User: My target is a SpoU-type tRNA/rRNA methyltransferase domain protein, and I have a 63-residue minibinder. How does it sit?

Target: MSIECYVVVHNIAKRHNVGTLARSATAFGVSELILVGRRDFNAFGSHGSTSHLRFRHFHSLSDARQFLKEKDCDICGVEITDTAMPVNQHPFNKSTAFLLGNEGTGLSAKECEICDFFVYIPQYGFGTASLNVTVAASIVLHHFGGNFLANHQSIW

Starting binder: MDVMALPPAAMERYFRRQRRRIYAHFRRIPGDDADDAQGFRQILHALLRYYRAQYRQHLREHA

Co-folded model of the target and the binder:
Amino acid sequence: MSIECYVVVHNIAKRHNVGTLARSATAFGVSELILVGRRDFNAFGSHGSTSHLRFRHFHSLSDARQFLKEKDCDICGVEITDTAMPVNQHPFNKSTAFLLGNEGTGLSAKECEICDFFVYIPQYGFGTASLNVTVAASIVLHHFGGNFLANHQSIW
Amino acid sequence: MDVMALPPAAMERYFRRQRRRIYAHFRRIPGDDADDAQGFRQILHALLRYYRAQYRQHLREHA
């Protein structure tokens, strides 16, 4: 059984960013991009909707959580909270789905409710500014599967 | 985990190899919008900037 990686996209303020996120997520080894909301994401057509990337859509966060828990997948919120762990300490033990907050408002209370745990991205020196959500995704995905810090398993 | 223990020159070579590998992988995924490629290069730049900052912090903590 391989360890799988998912990205959960909820409440995206700008729909056209989904295609770029999908291609980027595929480049980092995401198994499926999980879209949550009432918008029709299938209308985005050709951006990253090939045989190399799979989309899955749910109308609610609870439906997405049920799907992920049936796959024995942890749900990890990317945000600073009282219980957040730094992502560079690789707090991952199994398949993980990353839930990224809105760039302007972060994770909502409803989003936090479906998460099993939280990570934050440590920033040192110059860059304590808010990260673009796509950049934050790339950092957490690379830590999850990357060779920069992991000694145990490489998804790549 | 001992990638952070590399000397600075070796670490820079490691970062460049990772950037090249990830970008090559991205280019194999279907997409024909030049904005996608430019956007992904910006993502890679930010990713490497993040890891350089992590490395500098690691060096300070283990100086």

Advisor: Every structure and outcome here is computed, not measured. The binder has two helices. Helix 1 and the following loop cover target R23, A27 and F28, while helix 2 runs from target T20 past I139, H142 and H143 to Y124.

User: The first trial is F40V. Binder F40 packs against target S24, A27 and F28. Verdict?

Advisor: Predicted neutral, so the starting design remains the running best. Valine makes no lasting contact and the binder shifts, with its F26 now reaching target S24. Such new contacts may offset the missing ring.

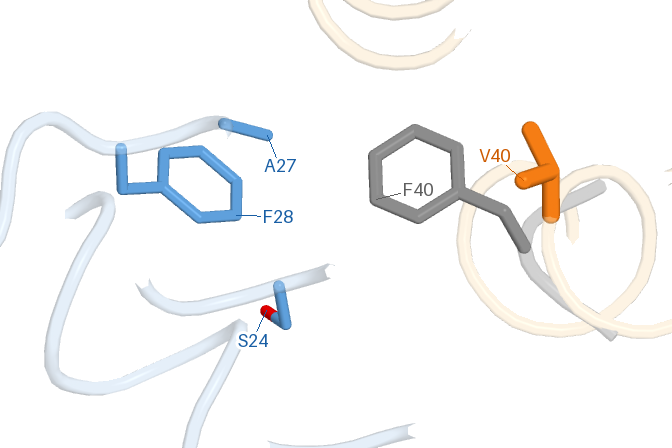
F40V beside target S24, A27 and F28, with the old side chain gray, the new one orange and target residues blue. These views use one predicted model apiece and draw its polar contacts as dashes; the discussion ignores those that don't recur across predictions.

User: Binder Y14 packs on target F148 and hydrogen-bonds to its backbone, P30 touches target H52, and D32 grazes target R23. Binder Q54 hydrogen-bonds to target N88 and the P122 backbone, and lies against Y124. Should we expect Y14E+P30V+D32E+Q54R to improve binding?

Advisor: No, expect a large decline, with no reliable pose. Disrupting the hydrogen bonds at 14 and 54 could be responsible, but the mutations aren't separated.

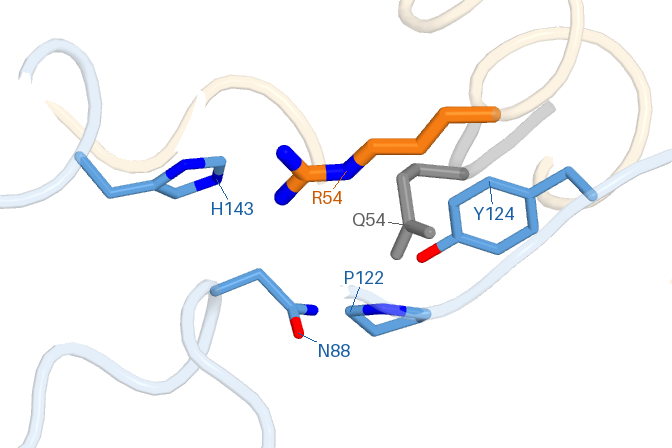
Q54R with target N88, P122, Y124 and H143.

User: Binder L47 nestles against target F28, I139 and H142. Would you keep L47F or drop it?

Advisor: Drop it; predicted binding suffers, and the placement becomes uncertain. Phenylalanine is also hydrophobic, but its rigid ring probably fits this space less well.

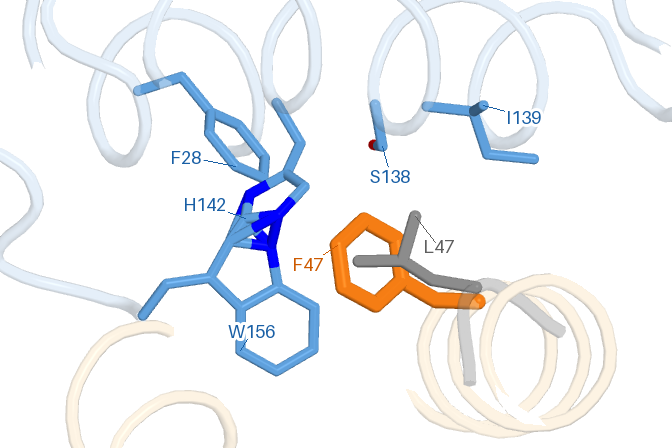
L47F with target F28, I139 and H142.

User: Binder Y50 packs against target I121, I139 and H143, and hydrogen-bonds to H143. Would skipping Y50N mean missing a better binder?

Advisor: No, predicted binding falls sharply and no convincing complex forms. Asparagine can hydrogen-bond, but is likely too short and polar to cover those isoleucines.

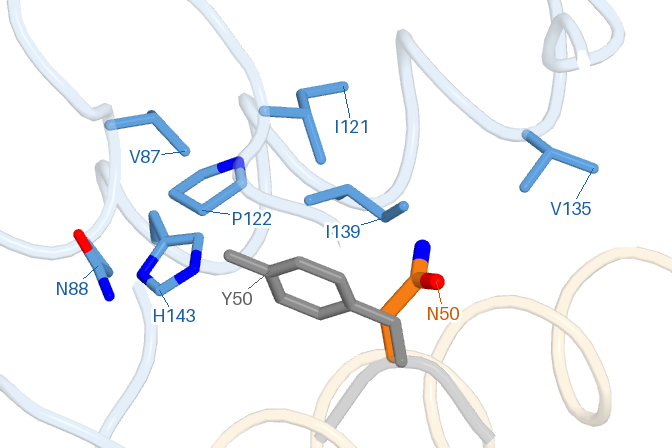
Y50N overlaid on the earlier pose, near target I121, I139 and H143.

User: Verdict on M1T+Y14I+I43L+L47N? Binder M1 brushes target L149 and I43 packs on target T134, while Y14 and L47 sit as before.

Advisor: Strongly detrimental in the prediction, which finds no dependable pose. A polar asparagine facing target F28 and I139 is a plausible culprit, though the other mutations may contribute.

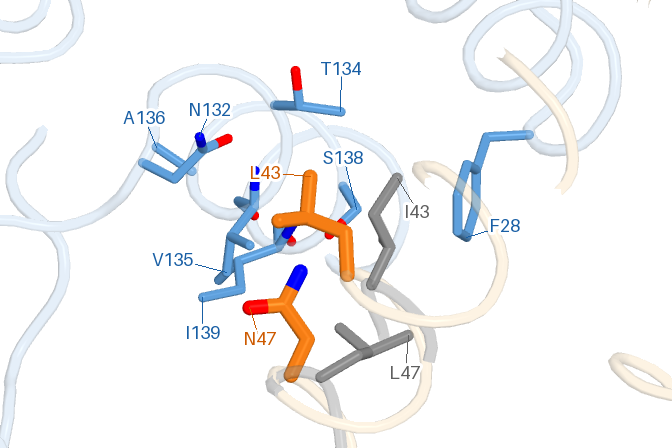
L47N and I43L overlaid on the earlier pose, near target F28, T134 and I139.

User: Back to binder Y50, against target I121, I139 and H143. Should Y50E improve things?

Advisor: No, expect a steep decline, again without a trustworthy pose. Glutamate removes the ring and would put a charge against hydrophobic side chains, which is probably costly.

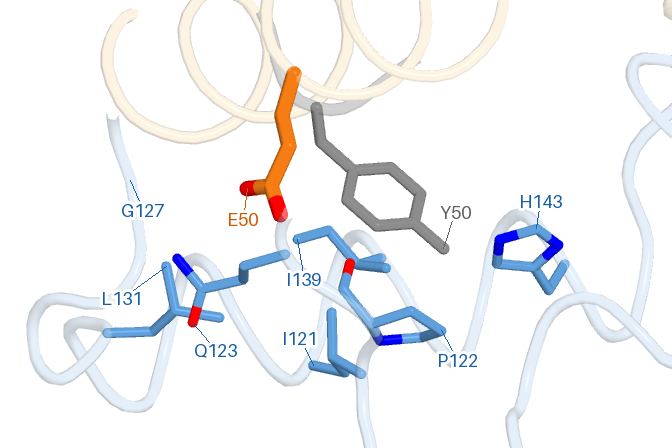
Y50E overlaid on the earlier pose, near target I121, I139 and H143.

User: Binder Y51 hydrogen-bonds to target H142 and H143, and packs against both and F148. Keep or drop Y51F?

Advisor: Drop it; modelled binding weakens. The ring packs on target H142 and W156, but the hydrogen bonds vanish and the binder moves. Only the hydroxyl was removed, so it likely helps fix the pose.

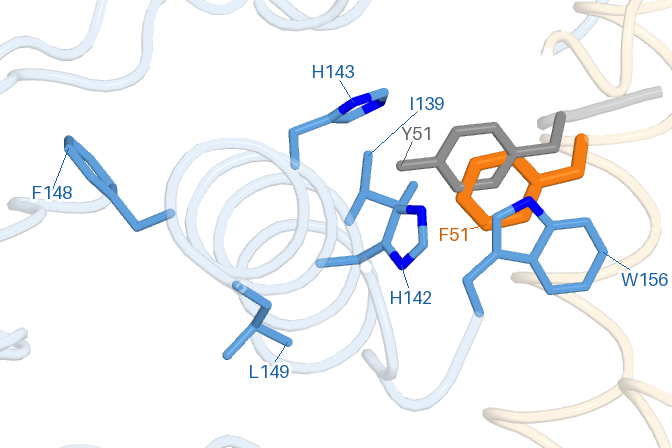
Y51F with target H142, H143, F148 and W156.

User: I'm tempted to skip Y14F+Q18Y+L48K+Q54T. Binder Y14 holds target F148, Q54 meets target N88, P122 and Y124, and Q18 and L48 have no stable contacts. Would I miss a better binder?

Advisor: No, predicted binding is much worse and the pose is unresolved. Threonine may fall short of glutamine's partners, and position 14 loses its hydroxyl, but neither effect is isolated.

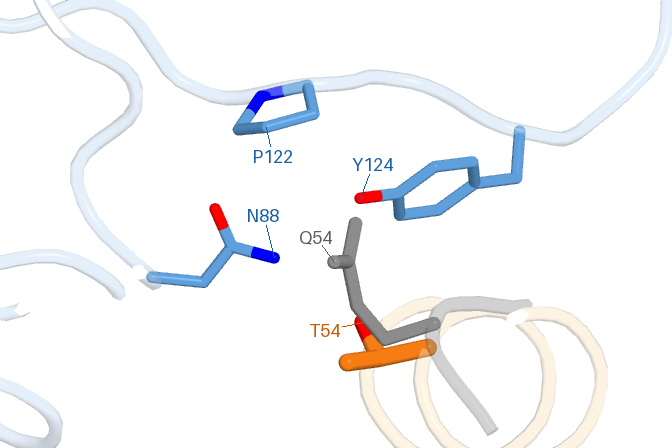
Q54T with target N88, P122 and Y124.

User: Verdict on Y14L alone, replacing the binder tyrosine at target F148?

Advisor: Detrimental, as computed. Leucine finds no steady partner, and the shifted binder loses its F26 and I29 contacts with target R23. The tyrosine's ring and hydrogen bond seem to steady the starting pose.

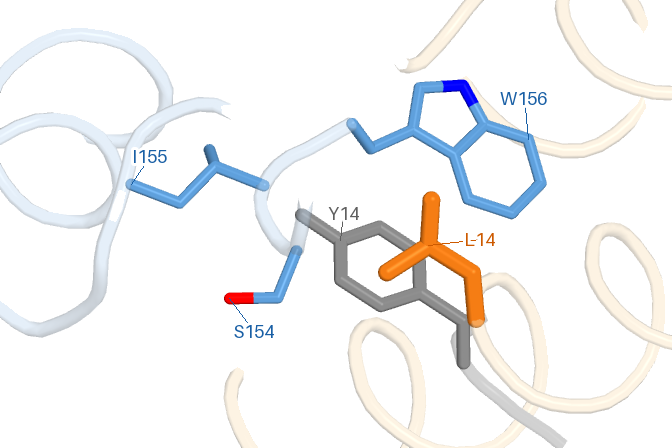
Y14L near target S154, I155 and W156, with the old binder overlaid on the new pose.

User: Binder R49 has no persistent target contact. If we introduced R49L, should we expect improvement?

Advisor: Yes, a large improvement is expected, and this becomes the running best. Leucine only grazes target F126, but the binder resettles. Its M1 backbone hydrogen-bonds to target H90, D2 packs on target Q89, and V3 makes a backbone hydrogen bond with target N88, while binder F26 and I29 give up contacts at target R23. Removing the long, charged arginine may favor this arrangement; the leucine's own contact explains little.

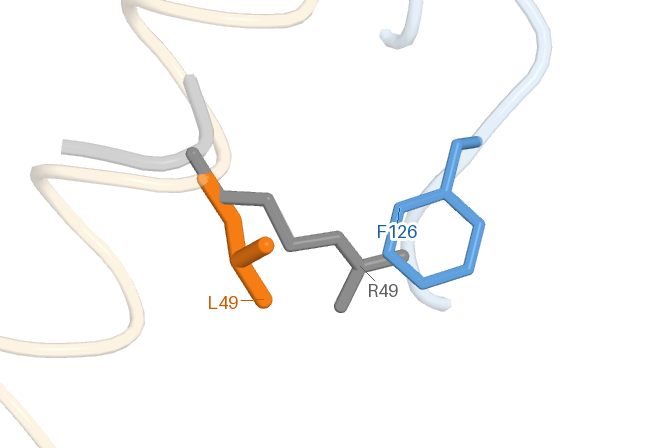
R49L beside target F126.

User: With R49L carried forward, binder F15 has no steady target contact. Keep or drop F15L?

Advisor: Drop it; predicted binding suffers badly. Leucine makes no contact either, yet the pose moves and the binder's N-terminus releases target N88, Q89 and H90. Direct contacts don't explain why; F15 may support the binder's own fold.

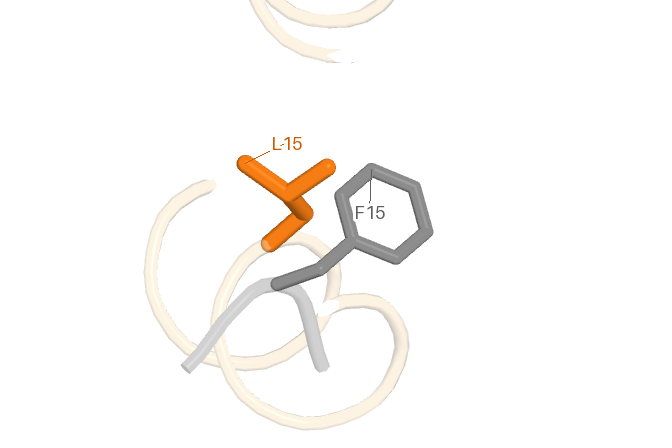
F15L, with the old binder overlaid on the new pose.

User: Binder R17 now hydrogen-bonds to the target G146 backbone. Binder H25 bonds to the target A27 backbone and packs on F28, binder F40 touches target R23, and L49 grazes target F126. Would omitting R17L+H25A+F40L+L49N cost me a better binder?

Advisor: No, it is predicted to bind about the same, so R49L remains the running best. Binder A25 and L40 keep the packing, while L17 and N49 make no steady contact. This suggests leucine itself isn't essential at 49, though the mutations could offset each other.

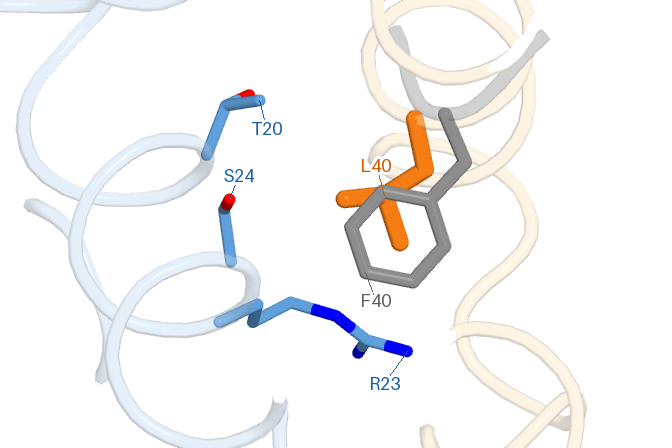
F40L with target T20, R23 and S24.

User: Verdict on R21Y+I22A+Q54K+R60Y? Binder R21 hydrogen-bonds to target H142 and packs on it and G146. Binder I22 also touches H142, Q54 holds target N88 and Y124, and R60 has no steady partner.

Advisor: Predicted to be very detrimental, with no credible pose. Disturbing the H142 and N88 contacts together may be too much, but blame can't be assigned.

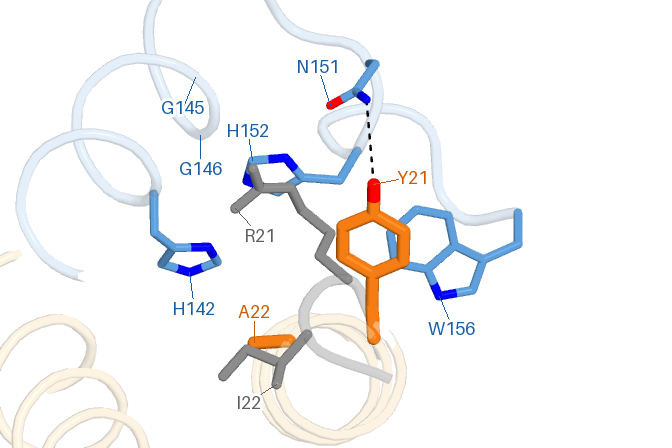
R21Y and I22A with target H142, G146 and W156.

User: Binder Y14 now hydrogen-bonds to target N147, H25 meets target A27 and F28, A46 packs on target V135, and D35 has no regular contact. Should Y14F+H25Q+D35N+A46G help?

Advisor: No, expect a large decline. Binder F14 moves to target W156, Q25 and G46 only skim target A27 and V135, and the N-terminal contacts are lost. Glycine may also loosen helix 2, though no mutation is singled out.

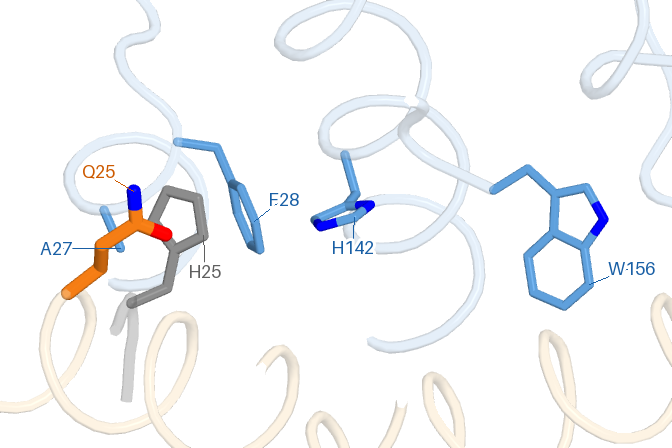
H25Q with target A27, F28, H142 and W156.

User: Binder P30, in the connecting loop, rests on target R23. Keep or drop P30F?

Advisor: Drop it; computed binding is far weaker. Phenylalanine packs on target R23 and T26, but the binder shifts and its N-terminus lets go. Proline's rigidity may matter more than added contact.

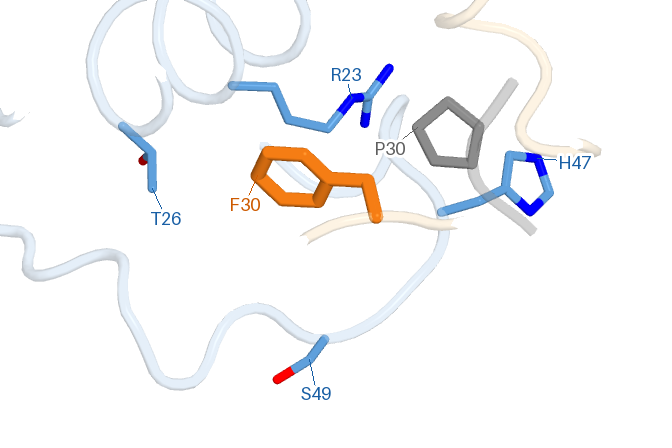
P30F near target R23 and T26, with the old binder overlaid on the new pose.

User: Binder Y51 still hydrogen-bonds to target H142 and packs on H142 and H143. If I leave out Y51K, do I miss a better binder?

Advisor: No, predicted binding drops steeply, with no settled pose. Lysine can donate hydrogen bonds, but a flexible, charged chain probably can't replace a ring against these histidines.

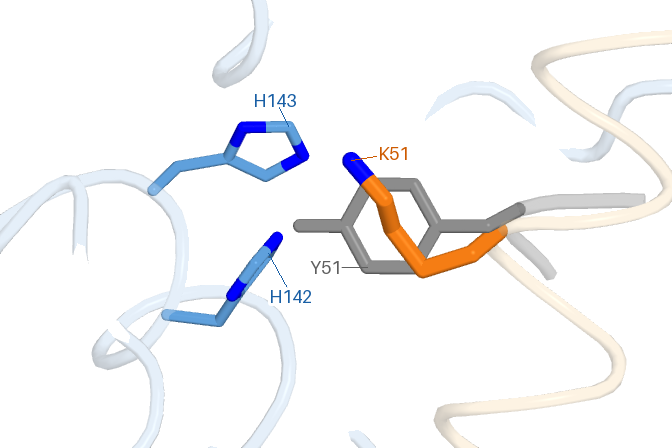
Y51K with target H142 and H143.

User: Verdict on M1H+R21Y+Y51S+Q57L? The binder M1 backbone bonds to target H90, R21 and Y51 hold target H142, and Q57 lies on target Y124.

Advisor: Heavily detrimental by prediction, and the binder can't be placed reliably. Losing the Y51 ring fits the earlier trials, although the other mutations could add to the damage.

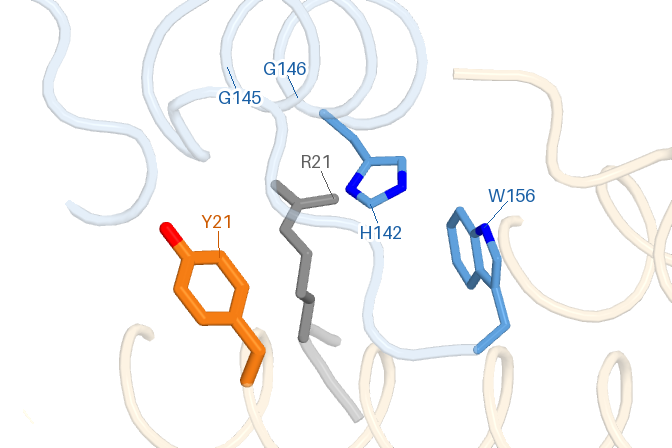
R21Y with target H142, G145, G146 and W156.

User: Binder H25 meets target A27 and F28, I29 has no steady contact, G39 skims target T20, and F40 packs on target R23. Should we expect H25N+I29A+G39E+F40M to improve binding?

Advisor: Yes, improvement is expected, making this the running best. Binder E39 hydrogen-bonds to target H16 and T20 and forms a salt bridge with R23. Binder M40 packs on target R23 and S24, N25 stays on target F28, and A29 grazes target A27. An acid suits that polar, basic patch and may explain the gain, but G39E isn't tested alone.

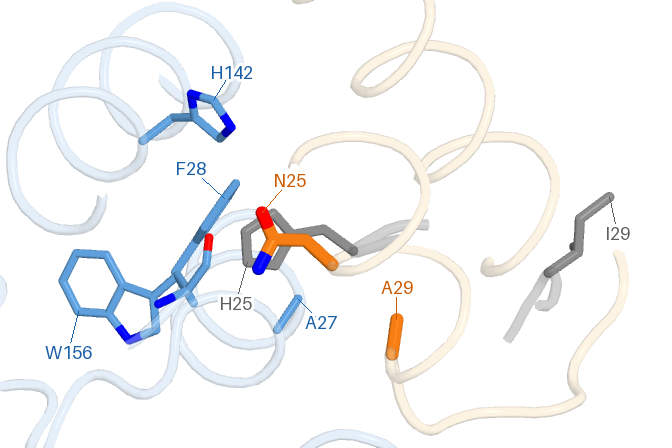
H25N and I29A with target A27 and F28.

User: On that design, binder P30 touches target T26, I43 brushes target T20, T134 and S138, and A46 packs on target V135. Binder Y50 still covers target I121, I139 and H143. Keep or drop P30T+I43Q+A46I+Y50V?

Advisor: Drop it; predicted binding suffers greatly, and no clear pose emerges. Losing Y50 is the likeliest cause given the earlier trials, but isoleucine might also crowd target V135.

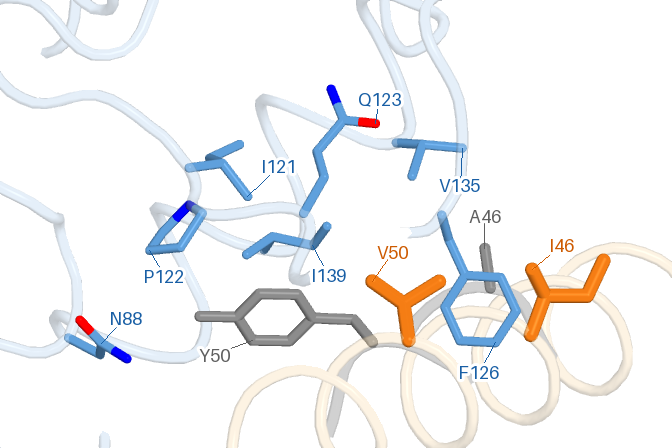
Y50V and A46I overlaid on the earlier pose, near target I121, V135 and I139.

User: Which design is best overall?

Advisor: The one carrying H25N+I29A+G39E+F40M+R49L. It is predicted to bind far better than the start, with a confidently modelled interface.

Final binder: MDVMALPPAAMERYFRRQRRRIYANFRRAPGDDADDAQEMRQILHALLLYYRAQYRQHLREHA

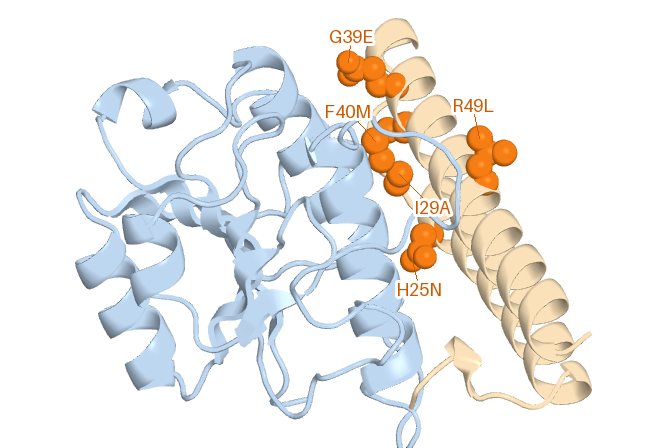
The final complex, with the target pale blue, the binder pale orange and the mutated side chains as orange spheres.

User: So what does this target want from a binder?

Advisor: The predictions favor a helix 2 core of leucine at 47, against target S138, I139 and H142, and tyrosines at 50 and 51, covering target I121, I139, H142 and H143. Both ring and hydroxyl appear to matter at 51.

Around that core, they favor an uncharged residue at 49 and an N-terminus lying along target N88, Q89 and H90. Binder Y14, F15 and P30 are best kept, apparently to support the pose. Evidence from combined mutations also points to an acid at 39 facing target H16, T20 and R23, arginine at 21 by target H142, and glutamine at 54 by target N88. Position 40 seems to tolerate several hydrophobic side chains.

They disfavor a ring at 47, small or charged replacements for the core tyrosines, and mutations that add local contact while dislodging the N-terminus.